Target, a two-component response regulator from Bifidobacterium: MRDTSMRTTLRIGVLDNDNLSVEYMKALLGRLNRRDEVSLDVWGSSDVATAIHRCCFDAHRTDVLFLDMALSGMDGVGVCRSIREMRSRCAVVGMTSYHMDTYRKPLRDAGGQALLDKKRLVEELPEVLAVVSRGSCYPVDGDFLTVEQSLASGSDCRQVRPLSESEKRVIAMTLGGMPASRIARELGIAESTVFSYHRNIKDKMGKRTWSDVLDEFRSLHLF

Starting minibinder: STLQYIFFLPKLAASQHKIGPKDKSESNIEILKKFIIKALKKNGISVDEENLARIDFVIKEYFS

Predicted structure:
Amino acid sequence: MRDTSMRTTLRIGVLDNDNLSVEYMKALLGRLNRRDEVSLDVWGSSDVATAIHRCCFDAHRTDVLFLDMALSGMDGVGVCRSIREMRSRCAVVGMTSYHMDTYRKPLRDAGGQALLDKKRLVEELPEVLAVVSRGSCYPVDGDFLTVEQSLASGSDCRQVRPLSESEKRVIAMTLGGMPASRIARELGIAESTVFSYHRNIKDKMGKRTWSDVLDEFRSLHLF
Amino acid sequence: STLQYIFFLPKLAASQHKIGPKDKSESNIEILKKFIIKALKKNGISVDEENLARIDFVIKEYFS
């Protein structure tokens, strides 16, 4: 069967504060799309919240994100770390115009796959895209890790104390989307007590944030 | 999922507005809430009563 709609549609994102930079990347990627049987579906944004949604939570997940490192607020390293912490398989390729050494190690430690000099995009983009779309890092024997290697380094399950039946109920209701006020009413307790359960559960599991607790339960399919 | 996204958004909003966990105020709560609502709307996620309750919860957790 020769249904090209199923062969390879590569969903690519571009996140950069500068709209001209976004349009430039889309134009470069558009030239690649014309030459191959691989279909590139490219989106661009200057909004970090949209990019995170597209990479981590959209039903049609982004395969590769080209990410400007010098974002305001949460910088590119922070964005990459967030993507990896949410266990997305989106490959992250950082881009910067200055001080490659400033970003190389932090980006690698945050789970990125490559770092490009924005001044060399025309030369390097085709190979970097081909390499990371196959699940590798660029350069292959350089400092970066693959997506799979990056995810494996963050999956440390520590021993945790057993959860009480009340704590298990609170987690199940929270994962089901029930707000704390409704949880409190259904359990016959104060809302402040629900928050105490959240704190206690976080502490028992050795997690730094409540979001980490919920991610652990979802990844383990316990509820 | 929508729930995971909502749990992420306060960290992002706080970072962009330089609001730390110890900076609880009605003004800062409103800033985070408006940011999160805008993000949901941009991504086609309805801001119904259930999602509003989730938003209020995650903002409270950020400051706790």

All structures were computer models, and each substitution's effect on binding was likewise calculated rather than measured.

## Step 1: positions 50, 54 and 60

Substituting E to M at position 50, R to L at position 54 and K to Y at position 60 was predicted to be harmful relative to the reference, the best design so far and here the starting binder. These charged residues of binder helix 3 had made no steady target contact. In a shifted pose, M50 grazed target A172, L54 packed against it, Y60 met target L220, and binder F57 reached target F217. The added nonpolar contacts did not explain the decline, and the substitutions were dropped.

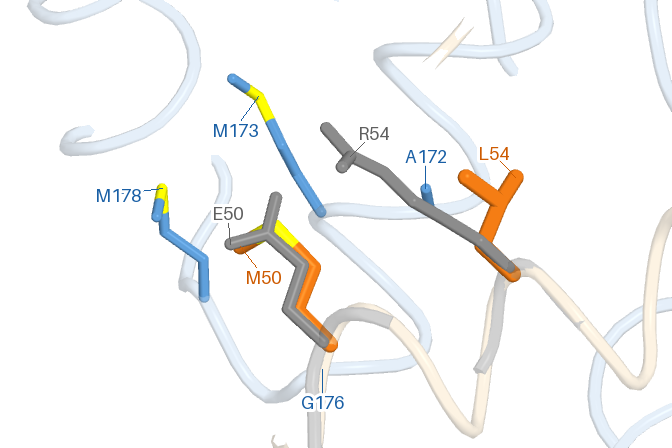
E to M at position 50 and R to L at position 54 near target A172 and M173, with old side chains in gray, new ones in orange and target residues in blue. Only one of the repeated predictions is pictured each time, with dashes for its possible hydrogen bonds; the text follows the consensus of the predictions, so the two can differ.

## Step 2: position 61

With E to L at position 61, predicted binding was weaker. E61, also in helix 3, had no stable partner, whereas the leucine lay against target A172 and F223. The binder moved, and its Y5 gained contact with target I52. Again, trading a charge on this helix for hydrophobic contact brought no benefit, and the reference stood.

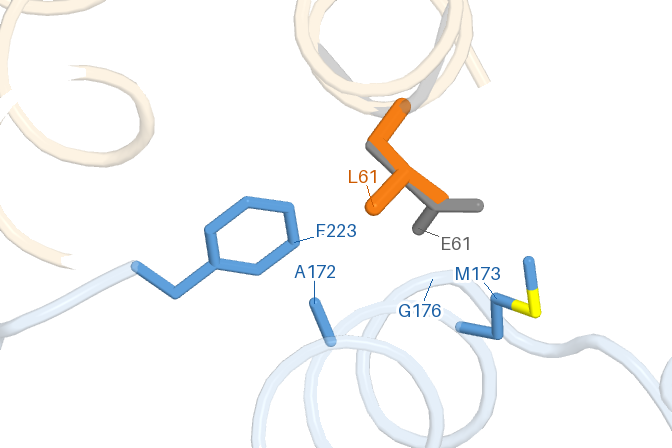
E to L at position 61, with target A172, M173, G176 and F223.

## Step 3: position 57

Substituting F to Y at position 57 was predicted to be harmless. The binder's phenylalanine had not engaged the target consistently, and the tyrosine only brushed target K204 in an altered pose. The added hydroxyl apparently found little to do, and it was not adopted at this step.

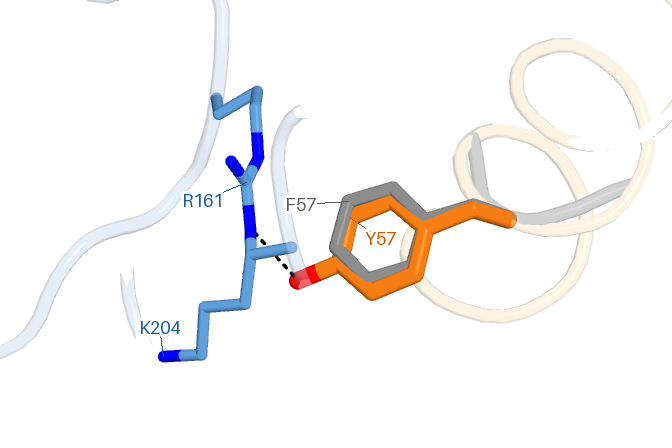
F to Y at position 57, with target R161 and K204.

## Step 4: positions 1, 7 and 39

The combination of S to T at position 1, F to M at position 7 and A to G at position 39 was predicted to be very harmful and was rejected. The variant could not be placed reliably on the target. Beforehand, binder S1 had only grazed target F57, A39 in helix 2 had grazed target A49, and F7 in helix 1 had no steady contact. Such light contacts did not account for the loss. Glycine may have destabilized helix 2, but it was not tested alone.

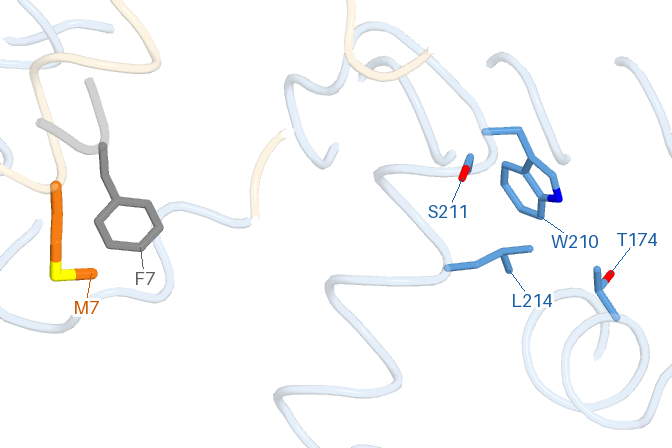
F to M at position 7, with target T174, W210, S211 and L214.

## Step 5: positions 5 and 42

Predicted binding was much weaker after Y to L at position 5 and K to L at position 42, and no dependable pose emerged. Y5, in binder helix 1, had hydrogen-bonded to the backbone of target A49 and packed against target H53 and F57. K42, in helix 2, had formed a salt bridge with target D47. Leucine has no hydroxyl, ring or charge, so either loss could have mattered. Both original residues were kept.

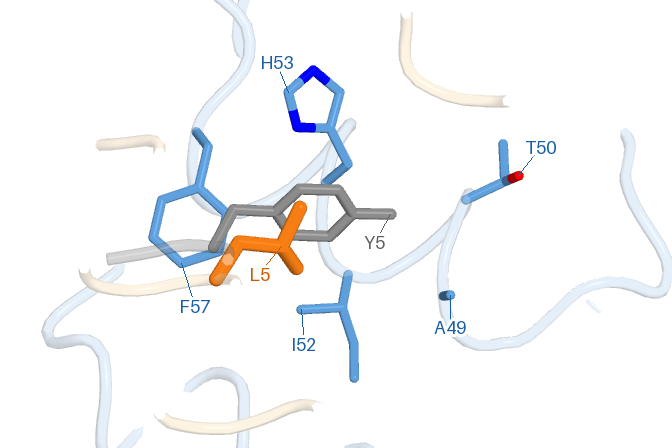
Y to L at position 5, with target A49, T50, I52, H53 and F57.

## Step 6: positions 53, 57 and 60

Together, A to K at position 53, F to Y at position 57 and K to R at position 60 were predicted to be helpful, and this variant became the reference. None of these helix 3 positions had held a steady contact, and K53 and R60 still did not. In the new pose, Y57 hydrogen-bonded to the backbone of target L175 and packed against L175 and G176, while binder F7 also reached L175. Because the tyrosine alone had been neutral in step 3, the gain probably required at least one of the other substitutions.

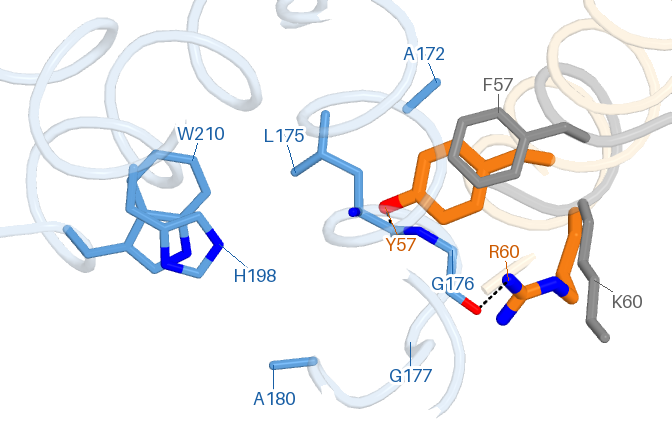
F to Y at position 57 and K to R at position 60, with target residues including L175, G176 and W210.

## Step 7: positions 11, 42 and 61

Substituting K to F at position 11, K to F at position 42 and E to K at position 61 was predicted to be strongly harmful, leaving the reference in place. The binder's position became uncertain. In the reference, K11 of helix 1 lay against target M74, K42 paired with target D47, and E61 had no regular partner. Phenylalanine cannot complement an aspartate's charge, so the lost salt bridge was a plausible contributor, although the three effects could not be separated.

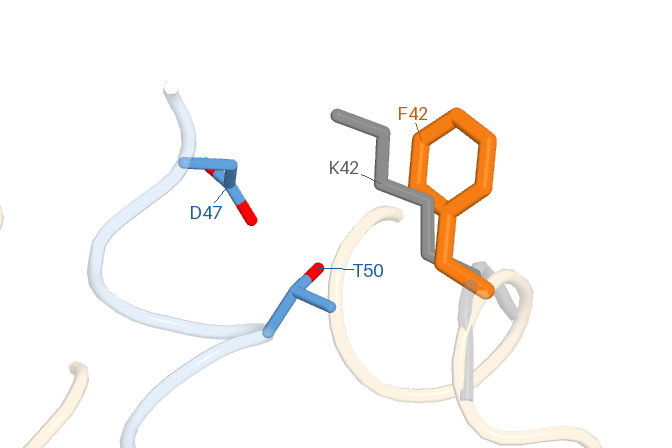
K to F at position 42, overlaid on the reference pose, with target D47 and T50.

## Step 8: positions 5 and 50

Y to I at position 5, combined with E to Q at position 50, made predicted binding far weaker and was discarded. The modelling gave no trustworthy arrangement. Binder E50 had been free of steady contacts, whereas Y5 had supplied the hydrogen bond to target A49 and the packing against target H53 and F57. As in step 5, an aliphatic side chain could not reproduce both roles, making the loss of tyrosine the likelier cause.

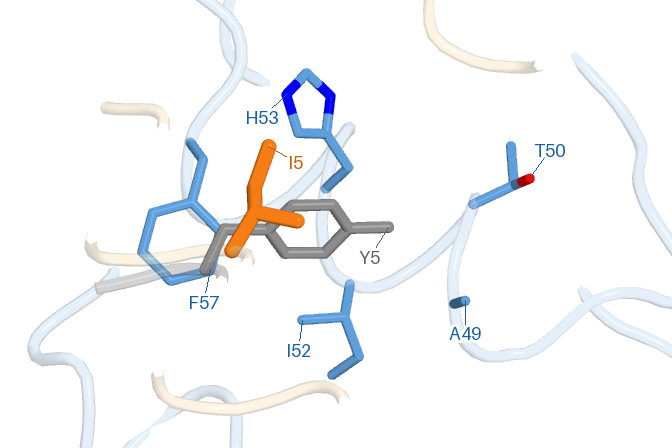
Y to I at position 5, overlaid on the reference pose, with target A49, I52, H53 and F57.

## Step 9: positions 10 and 58

Substituting P to T at position 10 and V to A at position 58 was predicted to be very helpful, and both were carried into a new reference. Neither position contacted the target steadily before or after. The binder resettled so that its L9 packed against target A49, while its F7 left target L175 and its S15 lost a hydrogen bond to the backbone of target M74.

The benefit was presumably indirect. Proline lacks a backbone amide hydrogen and tends to distort helices, so threonine may have let helix 1 fit the target better. Alanine is more helix-favoring than valine and may have helped helix 3. Neither substitution was tested separately.

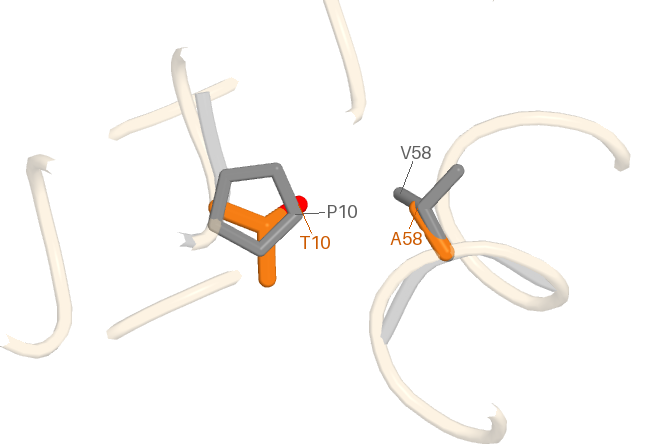
P to T at position 10 and V to A at position 58, with no target residue close enough to be drawn.

## Step 10: positions 4 and 8

For Q to L at position 4 with F to L at position 8, predicted binding was much weaker, and the pair was rejected. Position 4 of helix 1 lay against target F57 with either side chain. Binder F8, however, had spanned target I52, M74, S82 and M86. In the shifted pose, L8 retained only M86 of these and met target F57. The smaller leucine probably filled this largely nonpolar site less well, and a new hydrogen bond from binder S15 to the backbone of target G73 did not compensate.

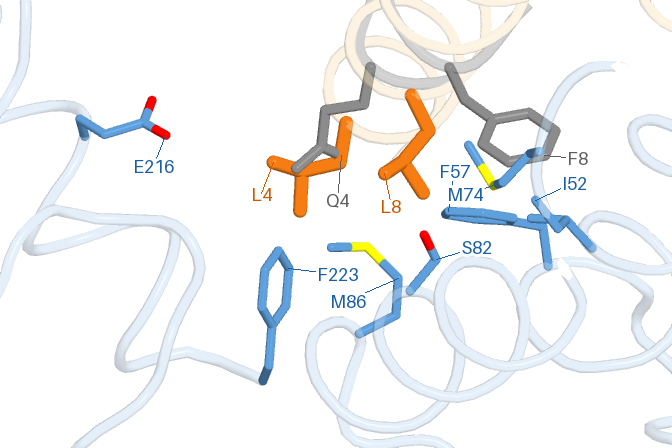
Q to L at position 4 and F to L at position 8, with target residues including I52, F57, M74, S82 and M86.

## Step 11: position 15

The substitution S to I at position 15 was predicted to be helpful and gave the next reference. In binder helix 1, the serine had only skimmed the target loop residues G73 and M74. Isoleucine packed against both as the pose adjusted. Its larger nonpolar side chain likely suited the methionine and the backbone left accessible by glycine. As the only change, it could be credited with the gain.

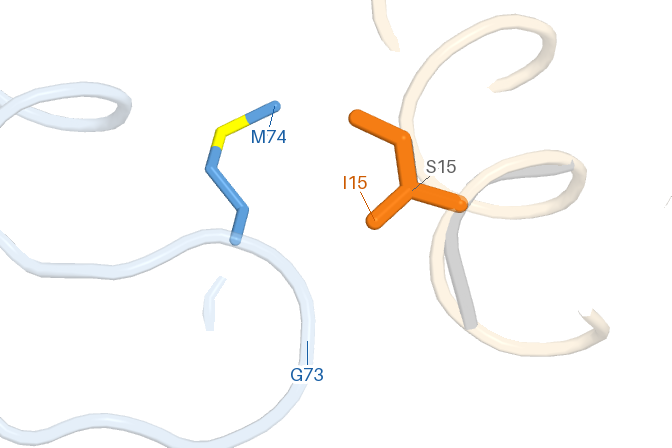
S to I at position 15, with target G73 and M74.

## Step 12: positions 12, 60 and 64

Predicted binding became far weaker with L to Q at position 12, R to E at position 60 and S to F at position 64, so none was retained. L12 of helix 1 had packed against target V48, A49 and M74, and glutamine lost the M74 contact. Positions 60 and 64, previously unengaged, found partners in a changed pose: E60 met target T193, and F64 met target S166, R169 and L187. Binder Y57 also reached target S196. A polar amide on the hydrophobic patch may have cost more than these contacts returned, though the other substitutions could also have contributed.

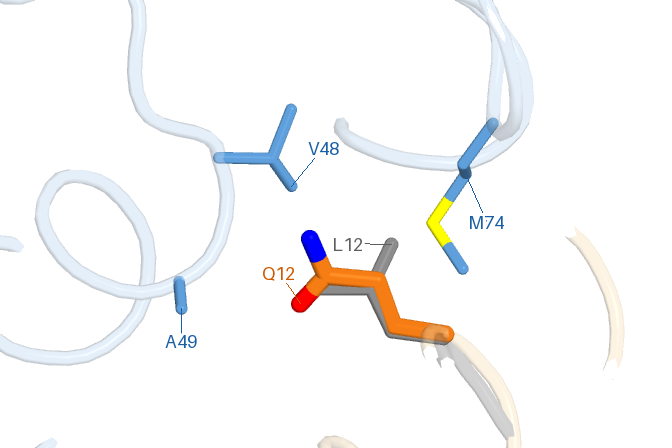
L to Q at position 12, with target V48, A49 and M74.

## Step 13: positions 54 and 61

R to A at position 54 and E to D at position 61 were together predicted to be harmless. Neither original helix 3 residue had a steady contact, nor did A54. After a shift in pose, D61 packed against target W210 and hydrogen-bonded to its backbone. This interaction brought no evident net advantage, and the reference was unchanged.

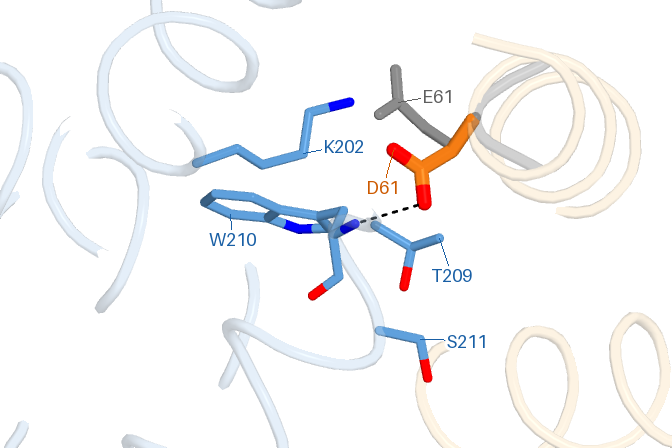
E to D at position 61, with target K202, T209, W210 and S211.

## Step 14: position 42

On its own, K to L at position 42 was predicted to be harmful. The salt bridge to target D47 disappeared, the binder moved, and leucine made only glancing contact with target D47 and T50. This supported a role for the charge pair, consistent with steps 5 and 7, although the larger losses there suggested that the accompanying substitutions also mattered. The lysine stayed.

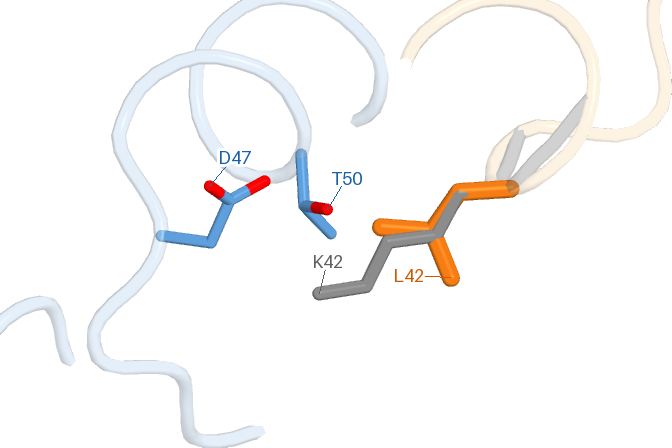
K to L at position 42, with target D47 and T50.

## Step 15: position 64

Predicted binding was essentially unchanged by S to V at position 64. The pose varied, but the binder's C-terminal residue had no lasting target contact in either form, so the added hydrophobicity apparently went unused. Serine was retained.

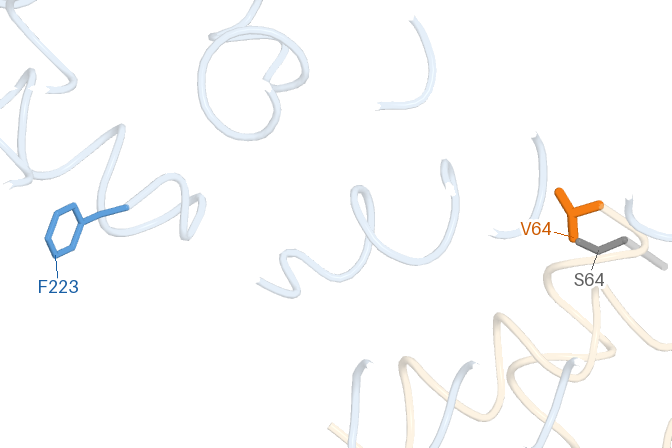
S to V at position 64, with target F223.

## Step 16: positions 57 and 62

Substituting Y to H at position 57 and Y to H at position 62 was predicted to be harmless and was not carried forward. Despite some movement of the binder, neither helix 3 position engaged the target steadily with either ring. The contacts Y57 had made in step 6 were already absent from the reference, which may explain the tolerance.

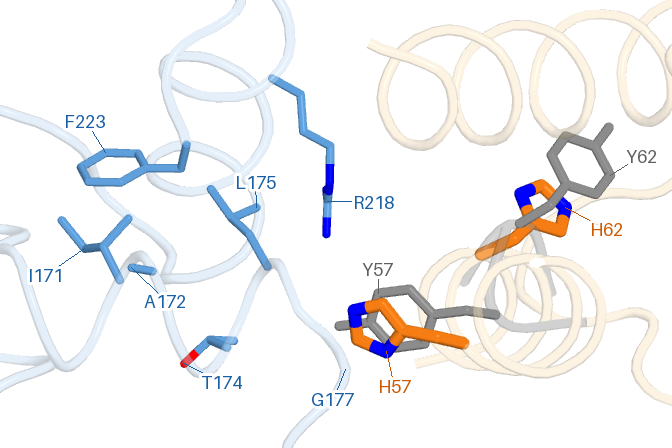
Y to H at positions 57 and 62, with target residues including A172, L175, R218 and F223.

## Step 17: positions 7, 54 and 57

With F to R at position 7, R to S at position 54 and Y to F at position 57, predicted binding stayed about the same, and the reference was kept. The pose shifted, but none of these binder positions had a steady target partner before or after. That probably allowed them to accept changes in size and charge.

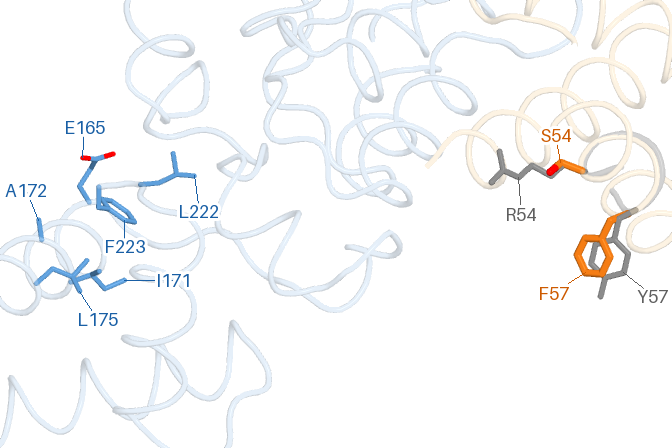
R to S at position 54 and Y to F at position 57, with target residues including I171, A172, L175 and F223.

## Best design and interface preferences

The best design overall came from step 11: STLQYIFFLTKLAAIQHKIGPKDKSESNIEILKKFIIKALKKNGISVDEENLKRIDYAIREYFS

It combined the substitutions from steps 6, 9 and 11. Its predicted binding was much stronger than that of the starting binder, and its interface was modelled with confidence.

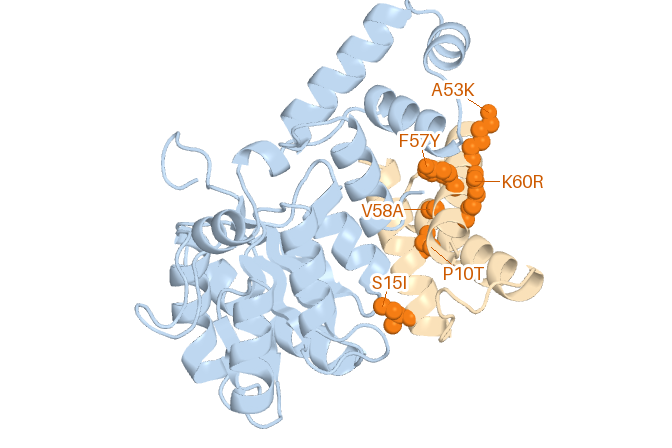
The final complex, with the target in pale blue, the binder in pale orange and side chains that differ from the start as orange spheres.

The predictions favored an interface carried by a mostly hydrophobic face of binder helix 1. Position 5 was best served by tyrosine, which bonded to the backbone of target A49 and packed against target I52, H53 and F57. Position 8 appeared to need a large aromatic ring to cover target V48, I52, M74, S82 and M86. Aliphatic side chains suited position 9 against target A49, position 12 against target V48, A49 and M74, and position 15 against target G73 and M74. From helix 2, a positive charge at position 42 complemented target D47. Binder Q4 and N43 added packing against target F57 and H53, respectively. Among these preferences, only those at positions 15 and 42 rested on single substitutions.

The predictions disfavored aliphatic replacements for Y5, a smaller side chain at position 8, a polar one at position 12 and loss of the charge at position 42. Proline within helix 1 and glycine within helix 2 were possible liabilities. Helix 3 tolerated several substitutions, but exchanging its charged residues for hydrophobic ones weakened predicted binding even when new contacts formed. Overall, the models favored close packing around target A49, I52 and M74, with the D47 salt bridge intact.